# Nanobody variants against a Chromatiaceae CopG domain protein

The target is a ribbon-helix-helix protein CopG domain-containing protein from Chromatiaceae.

Target sequence: MKTTVRMTSAMRESLRNAAKAYGGKGKSRWVREALEALNADDPCLTTVGHGESAFVPECSDQVILGPGDSDLLEQMVARIRKQDPLAEGVQSQILRAAIRGRLQRST

Starting nanobody, numbered sequentially along the chain: DVQLVESGGGLVQPGGSLRLSCAYSGSSFSPSAMDWYRQAPGKERELVAGIFRRGSTKADSTNYADSVKGRFTISRDSAKNTVYLQMNSLKPEDTAVYYCNAFERVAGRAQYYWGQGTQVTVSS

A model of the two together, with the target as the first chain:
Amino acid sequence: MKTTVRMTSAMRESLRNAAKAYGGKGKSRWVREALEALNADDPCLTTVGHGESAFVPECSDQVILGPGDSDLLEQMVARIRKQDPLAEGVQSQILRAAIRGRLQRST
Amino acid sequence: DVQLVESGGGLVQPGGSLRLSCAYSGSSFSPSAMDWYRQAPGKERELVAGIFRRGSTKADSTNYADSVKGRFTISRDSAKNTVYLQMNSLKPEDTAVYYCNAFERVAGRAQYYWGQGTQVTVSS
């Protein structure tokens, strides 16, 4: 599944720099691993949205998810929407939390 | 109902120290994350430090902007409903209004709360 993630220019640069160790198409693998780590570390999704009260996502990046990670992402979206059915931008918010969480652990 | 009150700002010479406090209150308010932001005149508000809990552990995790690592320390006293920012080795570029921010996810909704800010001025 090809997915667009809304983000800041700073986050996109950090993501691309972090993924360089994976080679030319390693960005999607890096993000898939980040999503799996978020699920393991924060299954209640309490950190999704943290730090985003003044957030303006001015750019985007594309990520390719395999079937297992696509299903996981859909389940995470459903967990949030079950409690807030009118939530918007949840998919990008989850993926940003995953990316942010992995970047913080790397530094 | 939720209130955040910053204190501890002031004028200090370069190389000095200040300790900011953010007291929070509200019925049933138990934020999972507390952050310090700052905004200098003519600049965008930026994250300085954050303290937060991940879902499976009650231990706090922290993060810092690169510009303050090693000089600033965030801590939390949950019994006093207060978050602190210890600022050491202050520089003129740390001059800003410092804001406390609280984050929680309630019923699936991301909720953000801001204090009114406290001025920190570093000048000789």

All structures and binding outcomes described here come from prediction rather than measurement.

## Contacts around target H50 and S53

The first variant is A33G/D35T/R54D. In the starting binder, the initial baseline, CDR1 residues A33 and D35 lie against target H50, with D35 also hydrogen bonding to it, while R54 in CDR2 sits near the like charge of target R105. With these mutations, the predicted complex seems more loosely bound, and no reliable placement of the binder emerges. Reversing the charge at 54 should relieve repulsion, but any benefit may be outweighed by shortening both side chains beside H50.

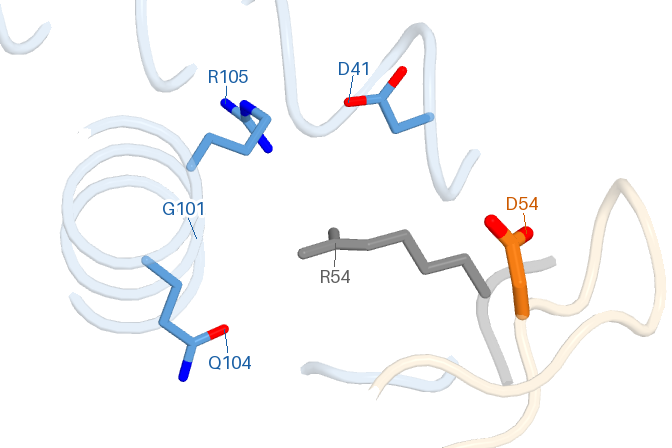
R54D overlaid on the baseline pose near target D41, Q104 and R105, with the old side chain gray, the new one orange and target residues blue. In every panel, a dashed line is a polar contact in that particular model; some don't hold up in repeat predictions, and the text doesn't count them.

F103M/R105L/Y112I alters CDR3. Binder F103 rests on target G49 and H50, binder R105 contacts V48 and hydrogen bonds to its backbone and to Q93, and binder Y112 covers G49, E52 and S53 while hydrogen bonding to the G49 backbone. Introducing these mutations decreases predicted affinity and leaves the binding mode unresolved. Two aromatic rings and both hydrogen-bonding side chains go at once, which probably weakens the hold on this target loop.

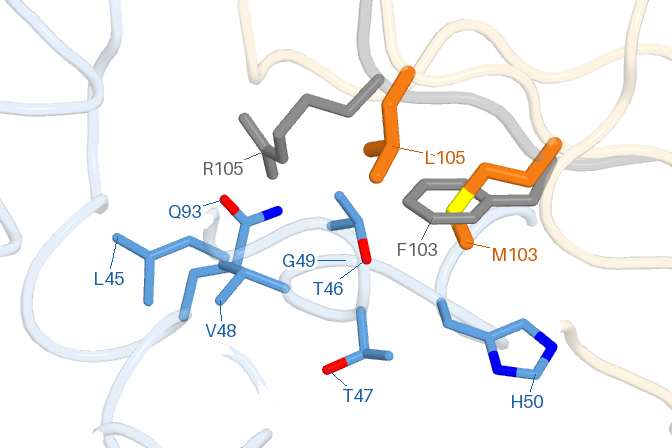
R105L and F103M overlaid on the baseline pose beside target L45 to H50 and Q93.

R53W/G55Y/Y112R combines the Y112 site with two CDR2 positions, where R53 grazes target T46 and T47 and G55 grazes D41, D42 and T46. The combination is predicted to be roughly binding-neutral, so the baseline stands. W53 finds no consistent partner, Y55 leans on target D41, and R112 keeps the G49 backbone hydrogen bond and the S53 contact. Framework Y37 gains contacts with target S53 and A54, including a hydrogen bond to the S53 backbone, while binder D35 loses its packing against H50 and binder R105 its bond to Q93. These gains and losses plausibly cancel.

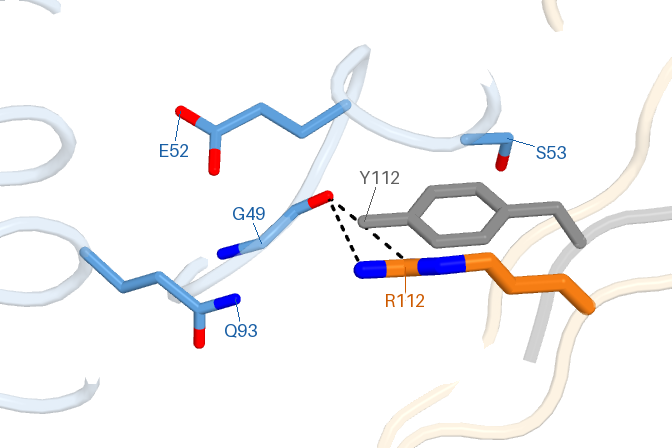
Y112R with target G49, E52, S53 and Q93.

R54A/G55I removes the binder charge near target R105 and enlarges the glycine that skirts D41, D42 and T46. Adding these mutations should make binding weaker, and the model cannot place the binder with confidence. A branched side chain at 55 may restrict the CDR2 backbone, although the tyrosine tolerated there argues against bulk alone as the cause.

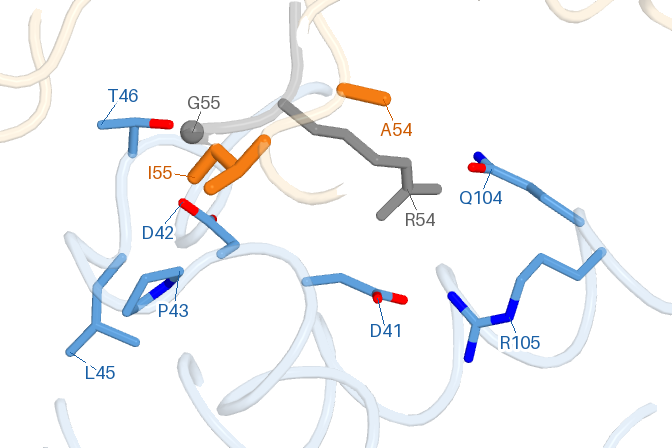
G55I and R54A overlaid on the baseline pose near target D41 to P43, T46, Q104 and R105.

A33T/S56H/Y112S changes the alanine against target H50, a CDR2 serine with no regular partner, and the tyrosine over G49, E52 and S53. As modelled, this variant may well bind less tightly than the baseline, and its orientation is uncertain. Serine probably reaches little of the surface that Y112 covers, and threonine may crowd H50.

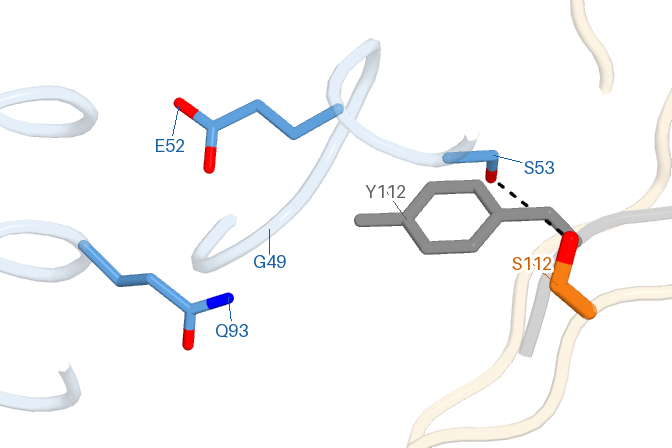
Y112S with target G49, E52, S53 and Q93.

D35L/F52R/N101M replaces two binder residues touching target H50, D35 and F52 of CDR2, along with N101 of CDR3, which brushes target S53. The predicted effect on binding is unfavorable, with no dependable complex. Leucine cannot make the aspartate's hydrogen bond, and arginine puts a positive charge beside the histidine, so the surroundings of H50 may suit it less well.

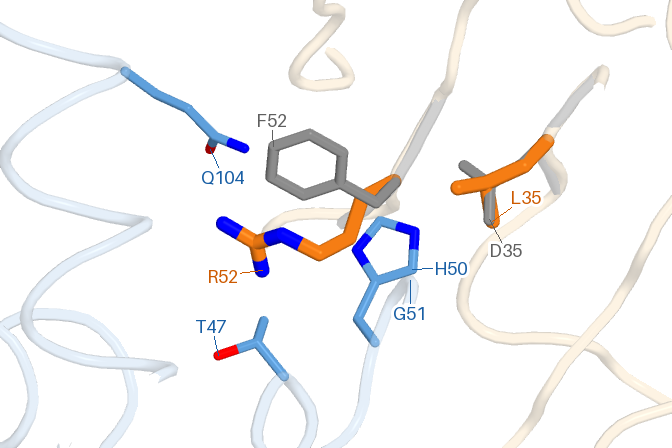
F52R and D35L overlaid on the baseline pose around target T47, H50, G51 and Q104.

G55A/F103N adds a methyl group near target D41, D42 and T46 and replaces the ring lying on G49 and H50. With this pair, the modelled complex seems more loosely bound and has no well-defined geometry. Glycine leaves the target backbone exposed, offering a flat surface that a phenyl ring probably covers better than a small amide does.

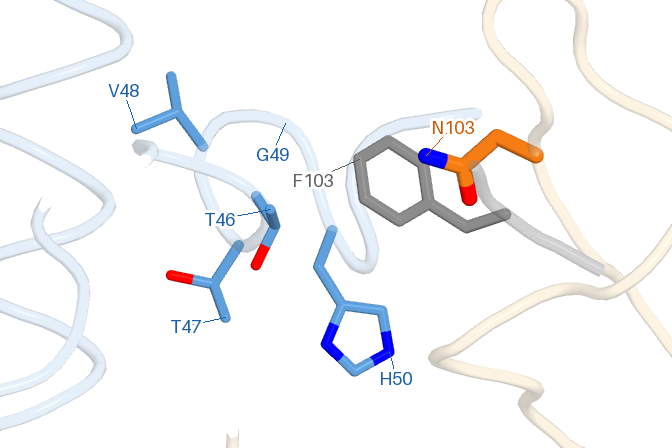
F103N overlaid on the baseline pose beside target T46 to H50.

S56D/F103M/Y112W changes the unengaged S56 and both CDR3 rings that meet target G49. Introducing these mutations lowers predicted affinity, and the binder's position becomes uncertain. Methionine keeps hydrophobicity without the flat shape, tryptophan lacks the tyrosine hydroxyl, and D56 adds negative charge to a loop near target D41 and D42. Any of these could contribute.

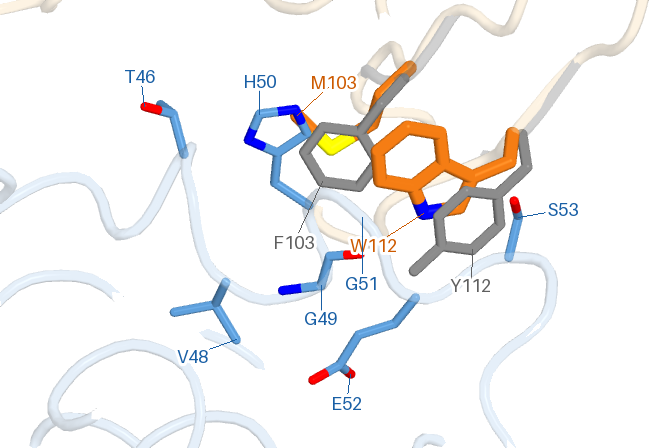
Y112W and F103M overlaid on the baseline pose along target T46 and V48 to S53.

N101G/F103Y removes the side chain brushing target S53 and adds a hydroxyl to the ring on G49 and H50. The pair is a predicted loss for binding, without a trustworthy docked arrangement. An aromatic residue at 103 therefore does not guarantee a good fit: the hydroxyl may be poorly accommodated, or glycine may loosen the base of CDR3.

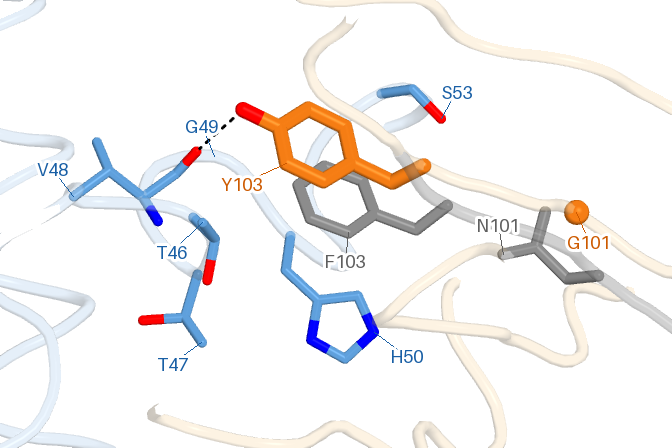
F103Y and N101G with target T46 to H50 and S53.

A33Y/G55A/S56G enlarges the binder residue against target H50 and alters two CDR2 residues that make slight contact at most. Adding these mutations is expected to weaken binding, and the prediction settles on no clear complex. Tyrosine may be too large for the space beside H50, though G55A also appears in an earlier weakened variant.

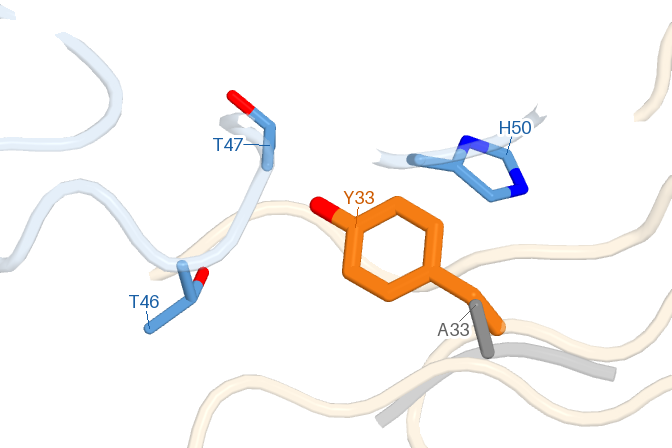
A33Y with target T46, T47 and H50.

## CDR3 and CDR2 at the target helices

S56L/G108Y/Y112I changes the unengaged S56, the CDR3 glycine whose backbone hydrogen bonds to target Q83, and the tyrosine over G49, E52 and S53. This variant is predicted to bind far more tightly and becomes the baseline, with all three mutations carried forward.

The binder shifts on the target. Y108 nestles against target C44 and L45 in the loop and R79, I80 and Q83 in a helix. I112 touches only S53, and L56 has no consistent partner. As with R53W/G55Y/Y112R, binder Y37 gains contacts with target S53 and A54 and binder R105 loses its bond to Q93. Binder D35 now loses both its packing and its hydrogen bond with H50. Filling a partly hydrophobic site with a large ring is the likeliest source of the gain, although no variant isolates G108Y.

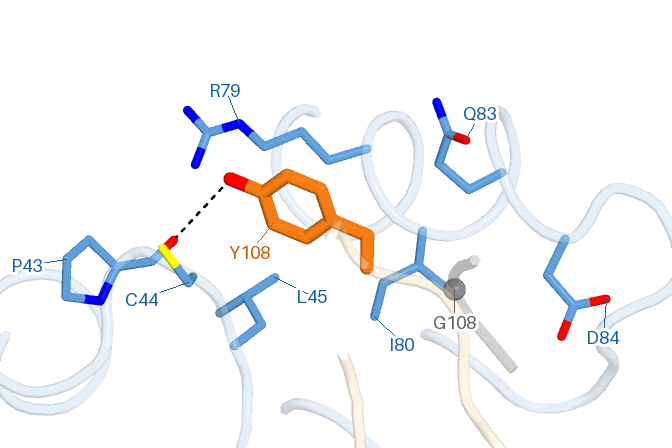
G108Y among target P43, C44, L45, R79, I80, Q83 and D84.

F52N/A107S replaces the CDR2 ring, which now touches target H50 and helix residue Q104, and a CDR3 alanine at the edge of Q83. The predicted effect is favorable, and both mutations join the baseline. N52 keeps the H50 contact, and S107 remains marginal to Q83. Framework S61 gains contact with target Q104, while binder R54 loses contact with T47. A smaller, neutral residue at 52 may let the binder settle closer to Q104, which would also fit the poorer result with arginine there, but the two mutations cannot be separated.

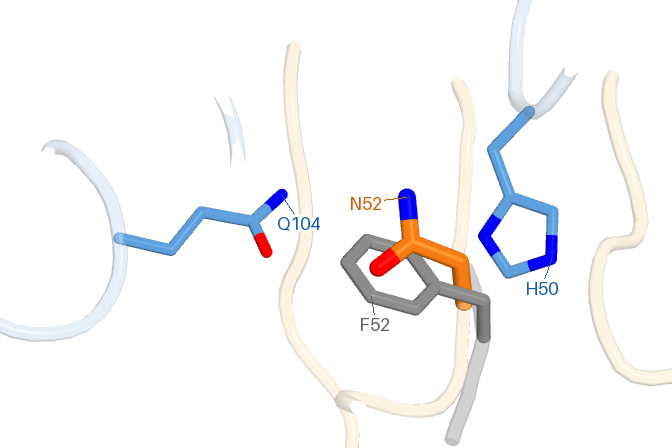
F52N with target H50 and Q104.

G55N/Y108I alters the glycine skirting target D41, D42 and T47 and the tyrosine set among C44, L45, R79, I80 and Q83, which in this baseline also hydrogen bonds to the P43 backbone. With these mutations, the predicted complex seems far more loosely bound, and no convincing placement remains. Isoleucine has neither the ring's reach nor its hydroxyl. This supports an anchoring role for Y108, though G55N may share the responsibility.

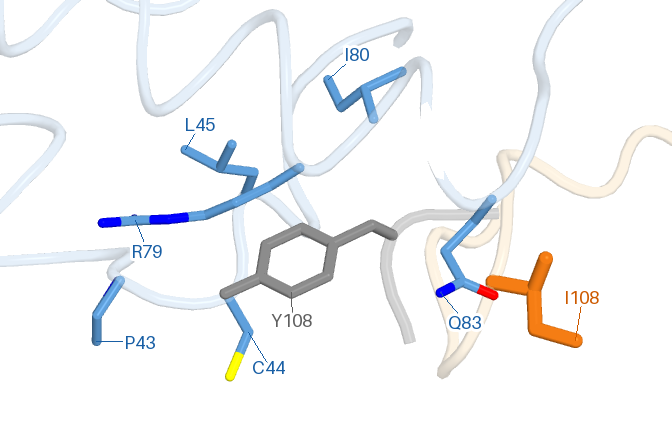
Y108I overlaid on the baseline pose among target P43 to L45, R79, I80 and Q83.

## Along the target segment from D41 to S53

L56K/F103L/R105Y changes three binder residues engaged in the current baseline. L56 lies against target D41 and P43 and shares a backbone-to-backbone hydrogen bond with D41. F103 covers V48, G49 and H50, while R105 runs along L45, T46 and V48 and hydrogen bonds to the L45 and V48 backbones. Introducing these mutations sharply decreases predicted affinity and leaves the docking unresolved. Arginine can donate hydrogen bonds to several backbone carbonyls at once, which tyrosine is unlikely to reproduce, and the other two mutations may reduce packing.

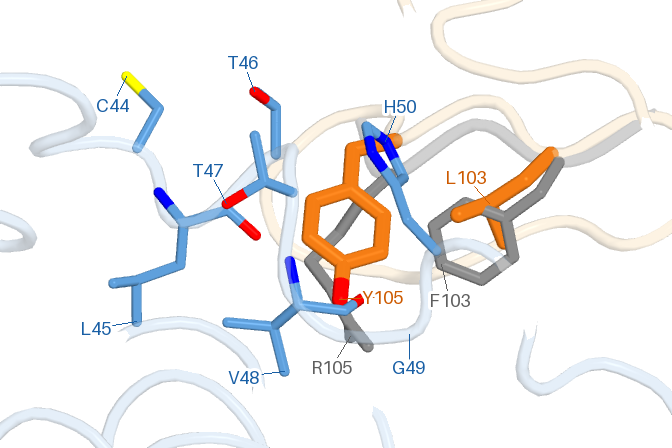
R105Y and F103L overlaid on the baseline pose along target C44 to H50.

G55N/L56V/F103L leaves binder R105 intact while changing the residues near target D41 and the ring over V48 to H50. It is a large predicted loss for binding, again without a reliable complex. F103L is shared with the preceding variant, suggesting that leucine substitutes poorly for the ring, but both also change L56, and G55N recurs as well.

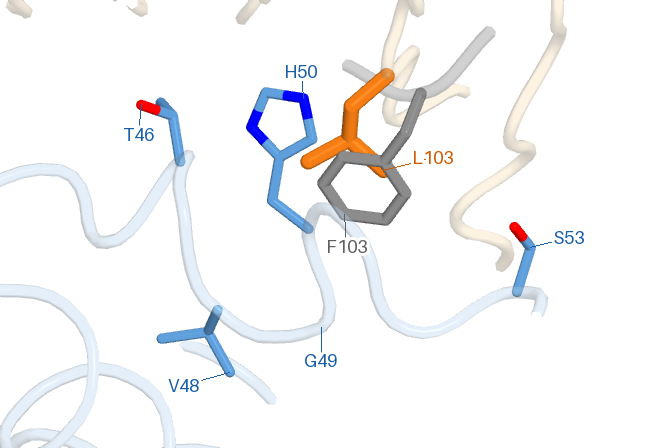
F103L with target T46, V48, G49, H50 and S53.

S32N/A33N/R109S changes CDR1 residues S32, which hydrogen bonds to target H50, and A33, which rests against it, together with CDR3 residue R109 on the fringe of Q83. Adding these mutations should make binding weaker. N32 makes no lasting contact, while N33 still touches H50 and S109 stays peripheral. Binder R45 gains contact with target A54, but the S61 packing against Q104 and the I112 packing against S53 disappear. The lost H50 hydrogen bond and a small repositioning plausibly explain the decline.

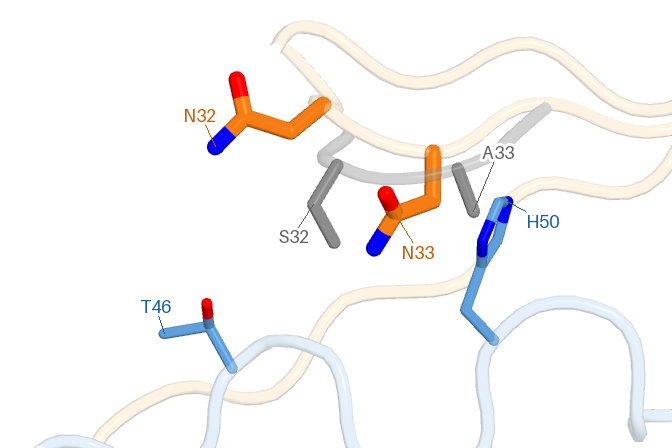
A33N and S32N with target T46 and H50.

A33L/F103Y/I112H enlarges both A33 and F103 beside target H50 and replaces the isoleucine on S53. This variant is predicted to bind far less tightly than the baseline, and its binding mode is undetermined. Crowding around H50 is a reasonable inference, consistent with the earlier variants containing A33Y or F103Y.

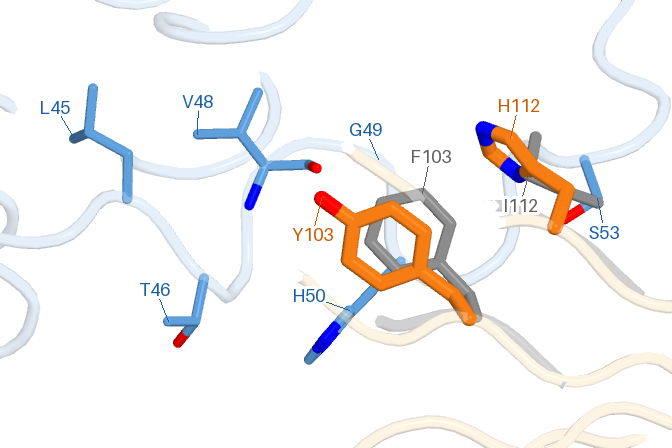
F103Y and I112H overlaid on the baseline pose near target L45, T46, V48 to H50 and S53.

## The complete interface

The best design carries F52N/S56L/A107S/G108Y/Y112I. It is predicted to bind far more tightly than the starting nanobody, with a confidently modelled interface.

Final sequence: DVQLVESGGGLVQPGGSLRLSCAYSGSSFSPSAMDWYRQAPGKERELVAGINRRGLTKADSTNYADSVKGRFTISRDSAKNTVYLQMNSLKPEDTAVYYCNAFERVSYRAQIYWGQGTQVTVSS

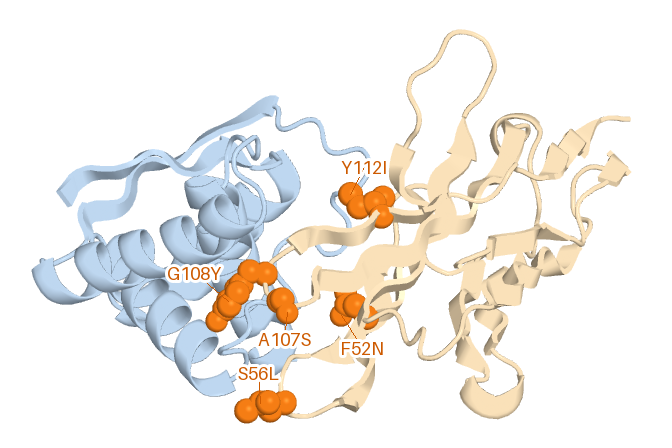
The whole final complex, with the target pale blue, the binder pale orange and side chains that differ from the start as orange spheres.

The predictions favor a binder that follows the target loop from D42 to A54 and also reaches the neighboring helices. In CDR3, they favor tyrosine at 108 to fill the site between target C44, L45, R79, I80 and Q83, phenylalanine at 103 to cover V48 to H50, and arginine at 105 to hydrogen bond to the loop backbone. Around target H50, they favor compact binder residues: S32 as a hydrogen-bond partner, A33 and N52. Binder Y37, N101, I112 and W114 gather around target S53, L56 meets D41 and P43, and R54 and S61 meet Q104.

The predictions disfavor replacing binder F103 or A33, since every variant that does so fares worse, and they argue against losing the side chain of binder R105 or Y108. Glycine is the safest choice at 55, while position 112 is more permissive, accepting arginine or isoleucine in suitable combinations. Every variant contains several mutations, so these preferences for individual residues remain inferences.